The starting design was a 63-residue minibinder that lay against its target, the UPF0102 protein DCR65_00525 from Gammaproteobacteria, mainly through its second helix.

Target: MTRHVEPPAPPADQRHARGRAAEQAALTAAESAGFSLVARNYRCRRGEIDLILTDQGVLVFVEVRYRSHPAFGDGAASITATKRRRIIAAATHFLGTCYRRTLPPCRFDVVSVSPPNYRVDWIRNAFGLDF

Starting binder: MSLEEQSELLNEKWRKAIKRLEEEGESDEIDELKITIVANYIYVNALMDFRREAIERGEIPDQ

Co-folded model of the target and the binder:
């Protein structure tokens, strides 16, 4: 009898290394597409954002997810309401700090990074996909 | 008024609301209001982008 057992979670140091590699893969893809990096790992009291980029004058707030289980939805489908709230709170803090005079065009994207070889799937305007 | 003009008017109103709240100071209540405004702003931007993409695909008219 062959059983399909879900593999155990990687050790914590492997998860951190995979997370950093996933963020780098997303950034590399973004720069190849002509985006510019504004900030990485932006944090405030209420939340955090993995990447803040610009795309032709639009601020792009990016959540990077490493997808470990293809049978579950992609990164956009796995963003919880709590996580979205934290991202928006960090974006709000960033805008209040760096854009006091105007509110620029903005969007929220999710980047799903998956095996093998950190394949990048970019999901534009992912805000509101999970109700 | 067209949907594009309506969206621009709403976006301008939201920009002004954020600026006005920032002039009132900082508190958890003001922060919560700003977060709500920014969330709605991003949501409207996404809706307008979805409409623009549908126009480019020929699924709805450009109006």
């Amino acid at each position: 009898m062959t059983r399909h057992v879900e593999p155990p979670a990687p050790p914590a140091d492997q998860r951190h290394a995979r997370g950093r590699a996933a963020e780098q893969a997303a950034l590399t893809a973004a720069e190849s597409a002509g985006f510019s990096l504004v900030a990485r790992n932006y944090r405030c009291r209420r939340g955090e954002i993995d990447l803040i980029l610009t795309d032709q004058g639009v601020l792009v707030f990016v959540e990077v997810r490493y997808r470990s289980h293809p049978a579950f939805g992609d990164g956009a489908a796995s963003i919880t309401a709590t996580k979205r709230r934290r991202i928006i709170a960090a974006a709000t803090h960033f805008l209040g700090t760096c854009y006091r005079r105007t509110l620029p065009p903005c969007r929220f994207d999710v980047v799903s990074v998956s095996p093998p070889n950190y394949r990048v799937d970019w999901i534009r305007n992912a805000f509101g996909l999970d109700f | 008024m067209s949907l594009e003009e309506q969206s621009e008017l709403l976006n301008e109103k939201w920009r002004k609301a954020i600026k006005r709240l920032e002039e009132e100071g900082e508190s958890d209540e003001i922060d919560e209001l700003k977060i709500t405004i920014v969330a709605n702003y991003i949501y409207v931007n996404a809706l307008m982008d979805f409409r623009r993409e549908a126009i480019e695909r020929g699924e709805i008219p450009d109006q």

Along that helix, binder D28, D31 and E32 met a basic patch formed by target R45, R46 and R85. Binder I35, V38, Y41 and I42 made a hydrophobic middle, and D49 reached target R124 and N125. From the first helix, R15 touched target L103. Nothing here was measured: the structures were computed, and every verdict on binding came from a predicted score for the interface.

Trial 1 changed Y to L at position 41, I to L at 42 and Y to S at 43. Y41 had lain along target L103 to C106, I42 against R107 and F127, and Y43 against F127. The predicted effect was strongly negative. No reliable pose emerged, perhaps because two aromatic surfaces went at once.

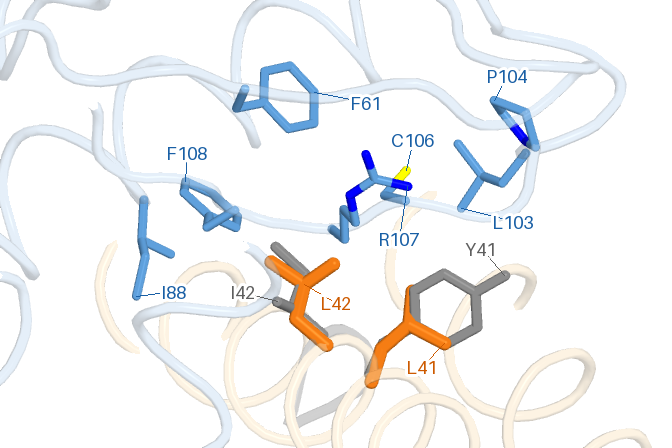
Y to L at 41 and I to L at 42 near target L103, P104 and R107, with old side chains gray, new ones orange and target residues blue. These views use one predicted model apiece and draw its polar contacts as dashes; the text goes by what most predictions agree on, which may be fewer bonds.

Trial 2 combined Y to V at position 41 with D to W at 49, replacing hydrogen-bond partners of the target's P104 backbone and N125. It was far inferior by the score and could not be placed with confidence. Valine plausibly lacked the reach for that loop.

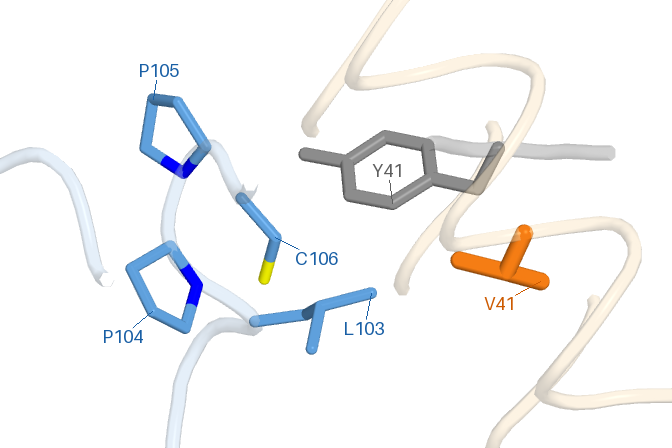
Y to V at 41 beside target L103 to C106.

Trial 3 made A to I at position 39, which had grazed target I88 and F127, and Y to F at 43, which had rested on F127. A large negative effect was predicted. The pose was uncertain, though crowding at 39 was one possible cause.

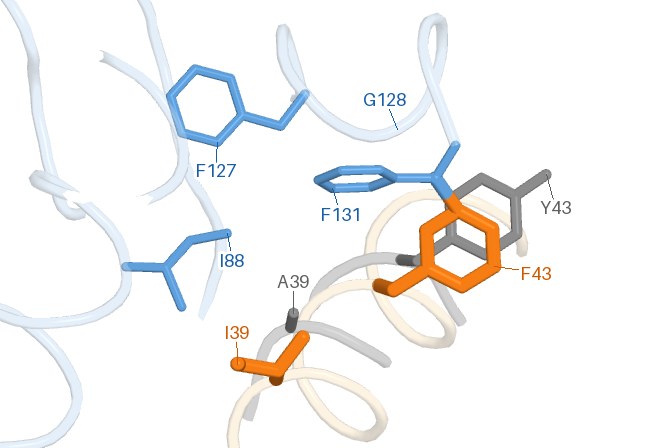
A to I at 39 and Y to F at 43 near target I88 and F127.

In trial 4, the mutations were N to Q at position 45, A to R at 46 and F to Q at 50. N45 had hydrogen-bonded to the backbone of target C106, while the others touched N125. This was inferior by the score, with no dependable pose. The longer glutamine may have misplaced that hydrogen bond.

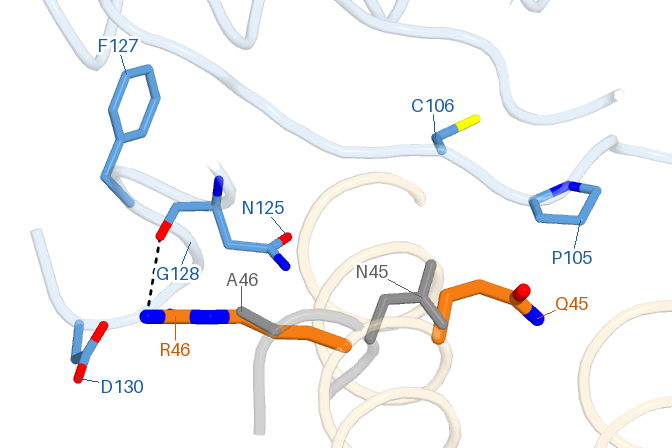
N to Q at 45 and A to R at 46 near target C106 and N125.

Trial 5 introduced D to G at position 31, Y to Q at 41 and D to R at 49. Their target partners had been R45 and R46, L103 to C106, and R124 and N125, respectively. The predicted effect was sharply negative, and placement was unresolved. Glycine could have loosened the helix while glutamine gave up hydrophobic packing.

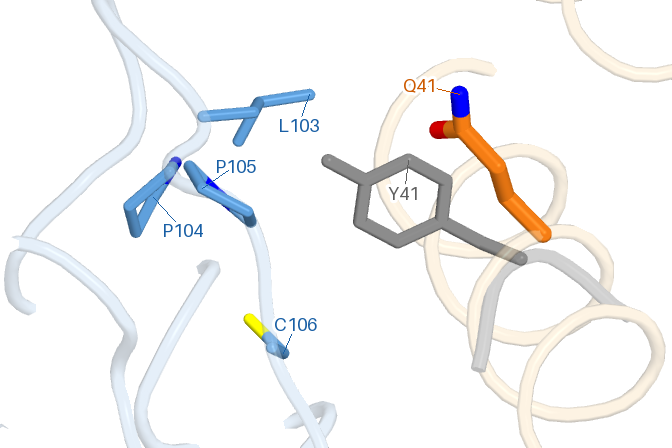
Y to Q at 41 beside target L103 to C106.

Trial 6 changed I to V at position 35, A to E at 39 and E to K at 53. I35 had sat against target R85, A89 and T92, whereas the other two made only glancing contact. By the score it was much inferior. Without a trustworthy pose, a charge near hydrophobic target I88 was only a suspect.

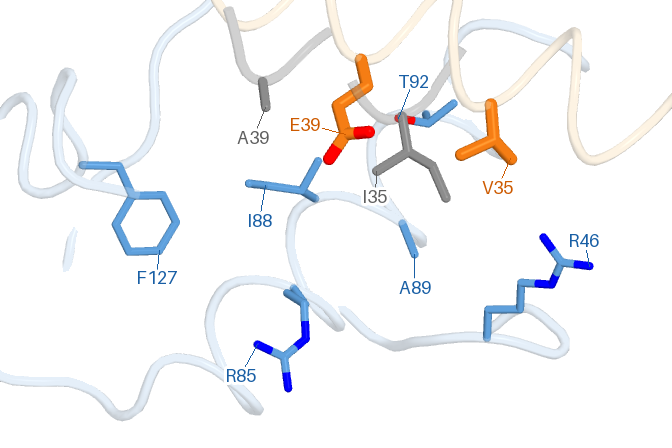
I to V at 35 and A to E at 39 near target I88, A89 and T92.

Trial 7 made D to E at positions 28 and 49, where D28 had paired with target R45 and R46, and D49 with R124. The prediction was strongly negative. No convincing complex formed, so contacts could not explain why such conservative mutations cost so much.

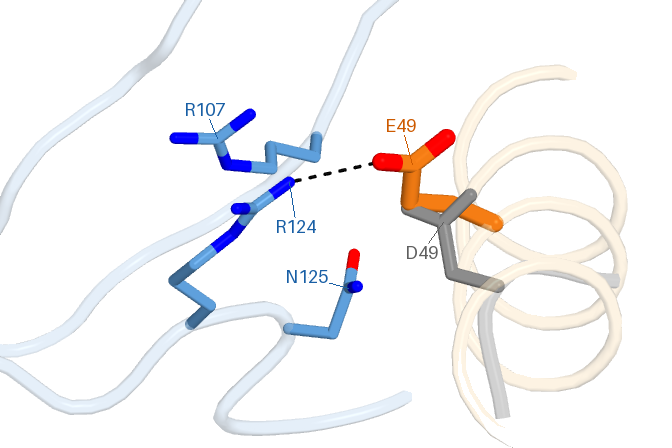
D to E at 49 near target R107, R124 and N125.

Trial 8 paired E to Q at position 22, which had skimmed target G96 and R100, with E to Y at 32, which had formed salt bridges with R46 and R85. It proved far inferior by the score, with no settled pose. Removing an acid from the basic patch may have contributed.

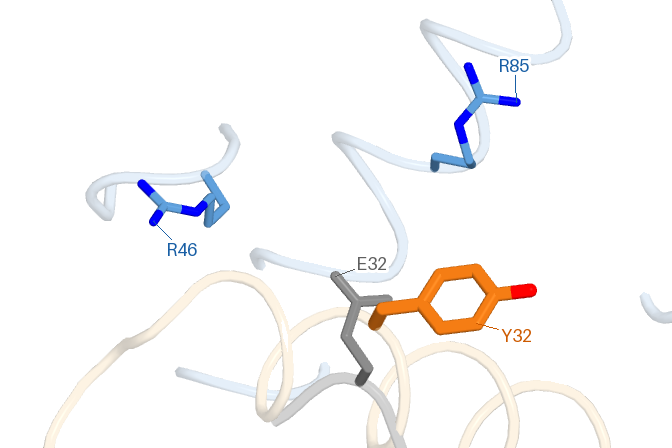
E to Y at 32 near target R46 and R85.

Trial 9 tried A to L at position 39, just touching target I88 and F127, and I to R at 42, which had leaned on R107 and F127. The predicted effect was heavily negative. The pose was unreliable, but bulk at 39 or repulsion from target R107 could have been responsible.

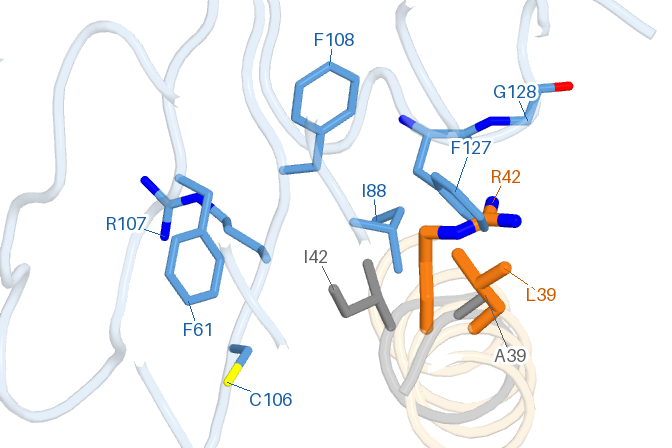
A to L at 39 and I to R at 42, laid onto the earlier pose, near target I88, R107 and F127.

Trial 10 changed N to Q at position 11, which had no steady partner, and I to E at 35, which had touched target R85, A89 and T92. The predicted effect was strongly positive, and both mutations entered the running best. E35 formed a salt bridge with target R46 while lying against I88, A89 and T92. Q11 still had no steady contact. Elsewhere, binder I42 gained target C106, while binder E32 and D49 lost their bridges to R85 and R124. Glutamate probably suited this spot because its methylenes could pack while its tip reached the arginine, although neither mutation was tested alone.

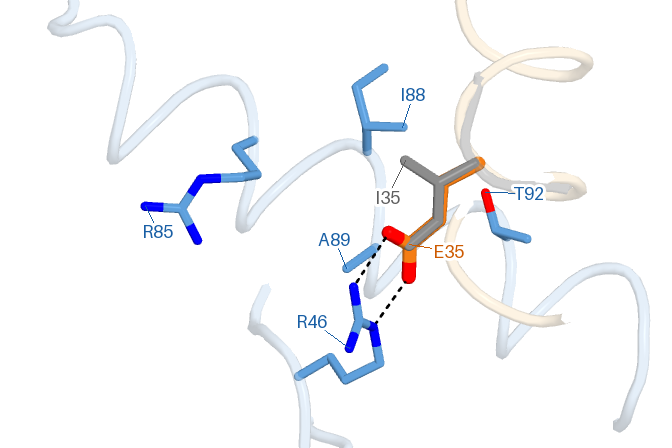
I to E at 35 near target R46, I88, A89 and T92.

Trial 11 made D to E at position 28, the partner of target R45 and R46, and N to L at 45, the partner of the C106 backbone. It was inferior to the running best by the score. E28 kept both salt bridges, and L45 rested on target P105 and C106. The lost hydrogen bond seemed the likelier cost, since leucine's side chain cannot satisfy a polar backbone group.

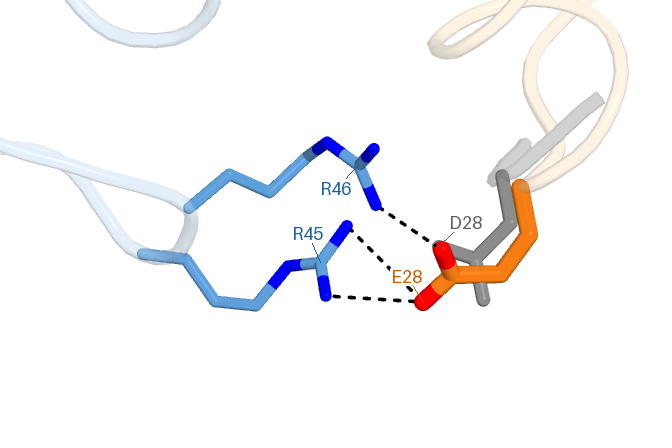
D to E at 28 near target R45 and R46.

Trial 12 changed E to R at position 35, which had bridged to target R46, and Y to W at 43, by then against G128. The predicted effect was very negative, leaving no credible pose. Charge reversal presumably turned attraction to R46 into repulsion, though the tryptophan may also have mattered.

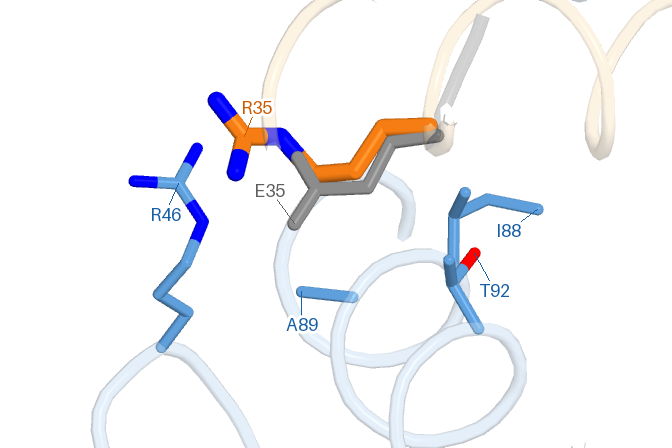
E to R at 35, laid onto the earlier pose, near target R46, I88 and T92.

Trial 13 brought V to Q at position 38, A to N at 46 and F to S at 50. V38 had nestled against target T92 and L95, and the others against N125. This variant was far inferior by the score and lacked a firm placement. Three polar replacements likely stripped away too much hydrophobic surface.

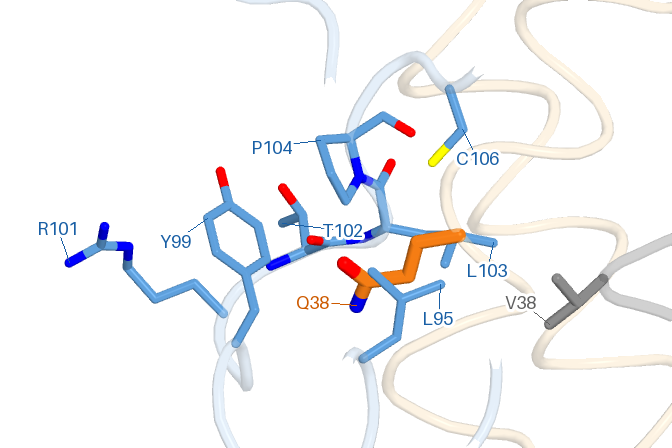
V to Q at 38, laid onto the earlier pose, near target L95 and L103.

Trial 14 made E to D at position 32, K to E at 34 and N to D at 45. The old residues had, in turn, bridged to target R46, brushed T92 and hydrogen-bonded to C106. A strongly negative effect was predicted, with the pose in doubt. Shorter reach at 32 or loss of the donor at 45 might have been to blame.

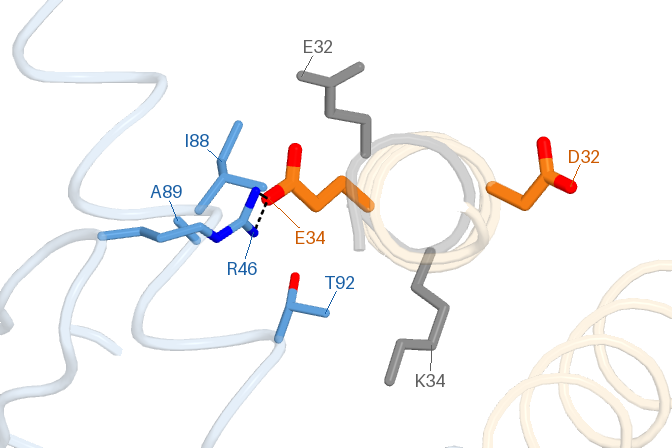
E to D at 32 and K to E at 34 near target R46 and T92.

Trial 15 changed R to W at position 15, K to Y at 34 and V to W at 38. R15 had hydrogen-bonded to the backbone of target L103, K34 had grazed T92, and V38 had touched T92 and L95. The result was greatly inferior by the score. No clear pose emerged, possibly because tryptophan overfilled the valine's space.

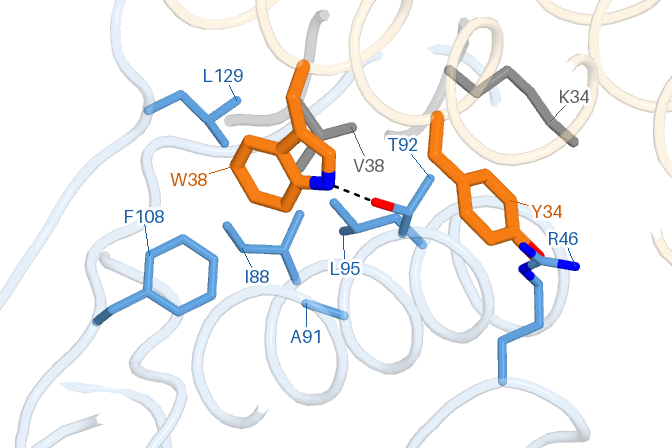
K to Y at 34 and V to W at 38 near target T92 and L95.

Trial 16 combined D to E at position 31, Y to M at 41 and A to M at 46. D31 had engaged target R45 and R46, Y41 the stretch from L103 to C106, and A46 had touched N125. The predicted effect was about neutral, and the running best stayed. E31 touched target R46, M41 kept only L103, and M46 reached N125 and F127. Binder A39 and Y43 also gained F127. That extra packing may have offset the lost tyrosine contacts, so Y41 was not indispensable.

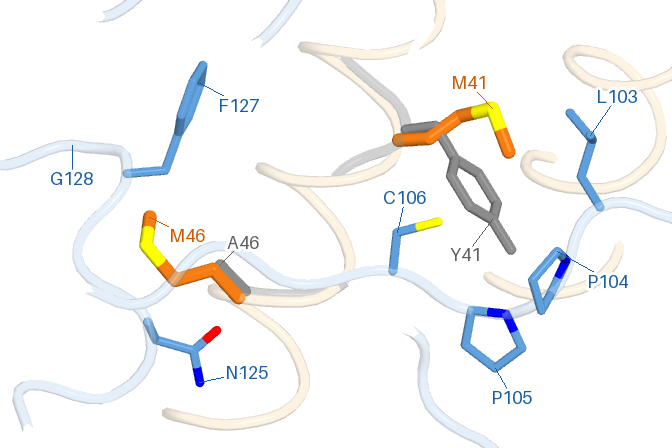
Y to M at 41 and A to M at 46 near target L103, N125 and F127.

Trial 17 made Y to V at position 41, D to S at 49 and F to T at 50. Y41 had hydrogen-bonded to the backbone of target L103 and P104, and the others had contacted N125. By the score, it was far inferior. V41 touched only target L103, S49 kept the bond to N125, and T50 had no steady partner. The tyrosine's contacts were lost with no new packing in return, which could explain the contrast with trial 16.

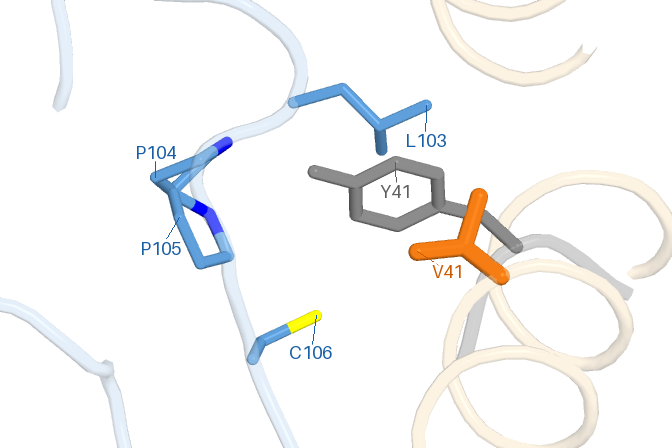
Y to V at 41 beside target L103 to C106.

Trial 18 changed D to R at position 31, K to R at 34 and A to G at 39. D31 had bridged to target R45 and touched R46, K34 had brushed T92, and A39 had met I88 and F131. The variant was far superior by the score and became the running best. R31 lay against target R46 despite their like charges, while R34 and G39 only skimmed T92 and I88. Binder D28 lost its salt bridges. On the first helix, Q11 replaced R15 against target L103 and hydrogen-bonded to its backbone, and W14 gained L95. The mutated residues' own contacts did not explain the gain. Perhaps removing the methyl at 39 let the binder settle with its first helix closer.

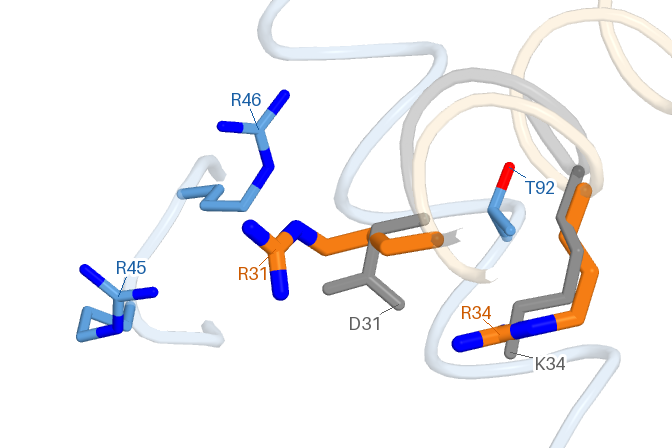
D to R at 31 and K to R at 34 near target R45, R46 and T92.

Trial 19 made W to S at position 14, I to Y at 18 and A to D at 46. W14 had covered target L95, G96 and L103 and hydrogen-bonded to the Y99 backbone, while I18 touched R100 and A46 touched N125. The predicted effect was strongly negative. The binder shifted, leaving S14 on target L129, Y18 without a steady partner and D46 grazing T92 and G96. Losing the tryptophan plausibly removed an anchor.

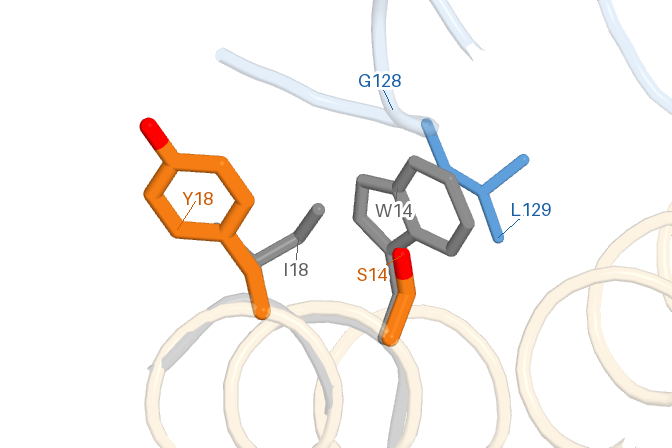
W to S at 14 and I to Y at 18, with the old binder laid onto the new pose, near target G128 and L129.

The overall best came from trial 18. It carried Q11, R31, R34, E35 and G39, had a confidently predicted interface, and was far superior to the start by the score.

Final binder: MSLEEQSELLQEKWRKAIKRLEEEGESDEIRELRETIVGNYIYVNALMDFRREAIERGEIPDQ

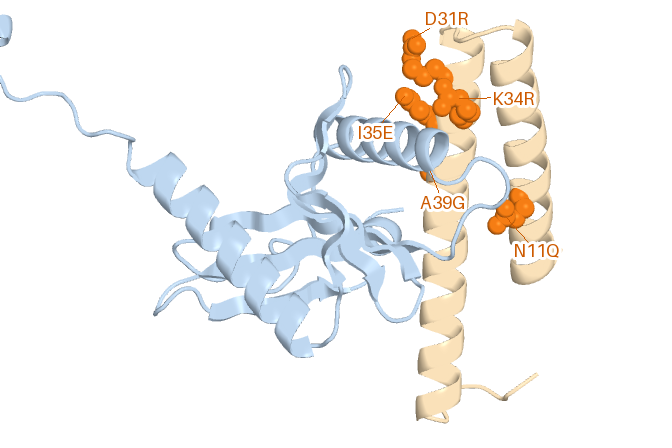
The final complex, with the target pale blue, the binder pale orange and side chains that differ from the start as orange spheres.

The predictions favored an acid at binder position 35 that could reach target R46 while packing against I88, A89 and T92. They also favored a compact hydrophobe at 38 for target T92 and L95, and tyrosine at 41 for the backbone of L103 and P104, although methionine passed when packing grew elsewhere. On the first helix, W14 and Q11 offered packing and backbone hydrogen bonds around target L95 to L103, and E22 paired with R100. Binder A46, D49 and F50 gathered around target N125, while position 39 did best kept tiny. The things to avoid, all inferred from combined mutations, were a positive charge at 35, bulk at 38 or 39, small residues at 14 or 41, replacing N45, and making the hydrophobic face broadly polar.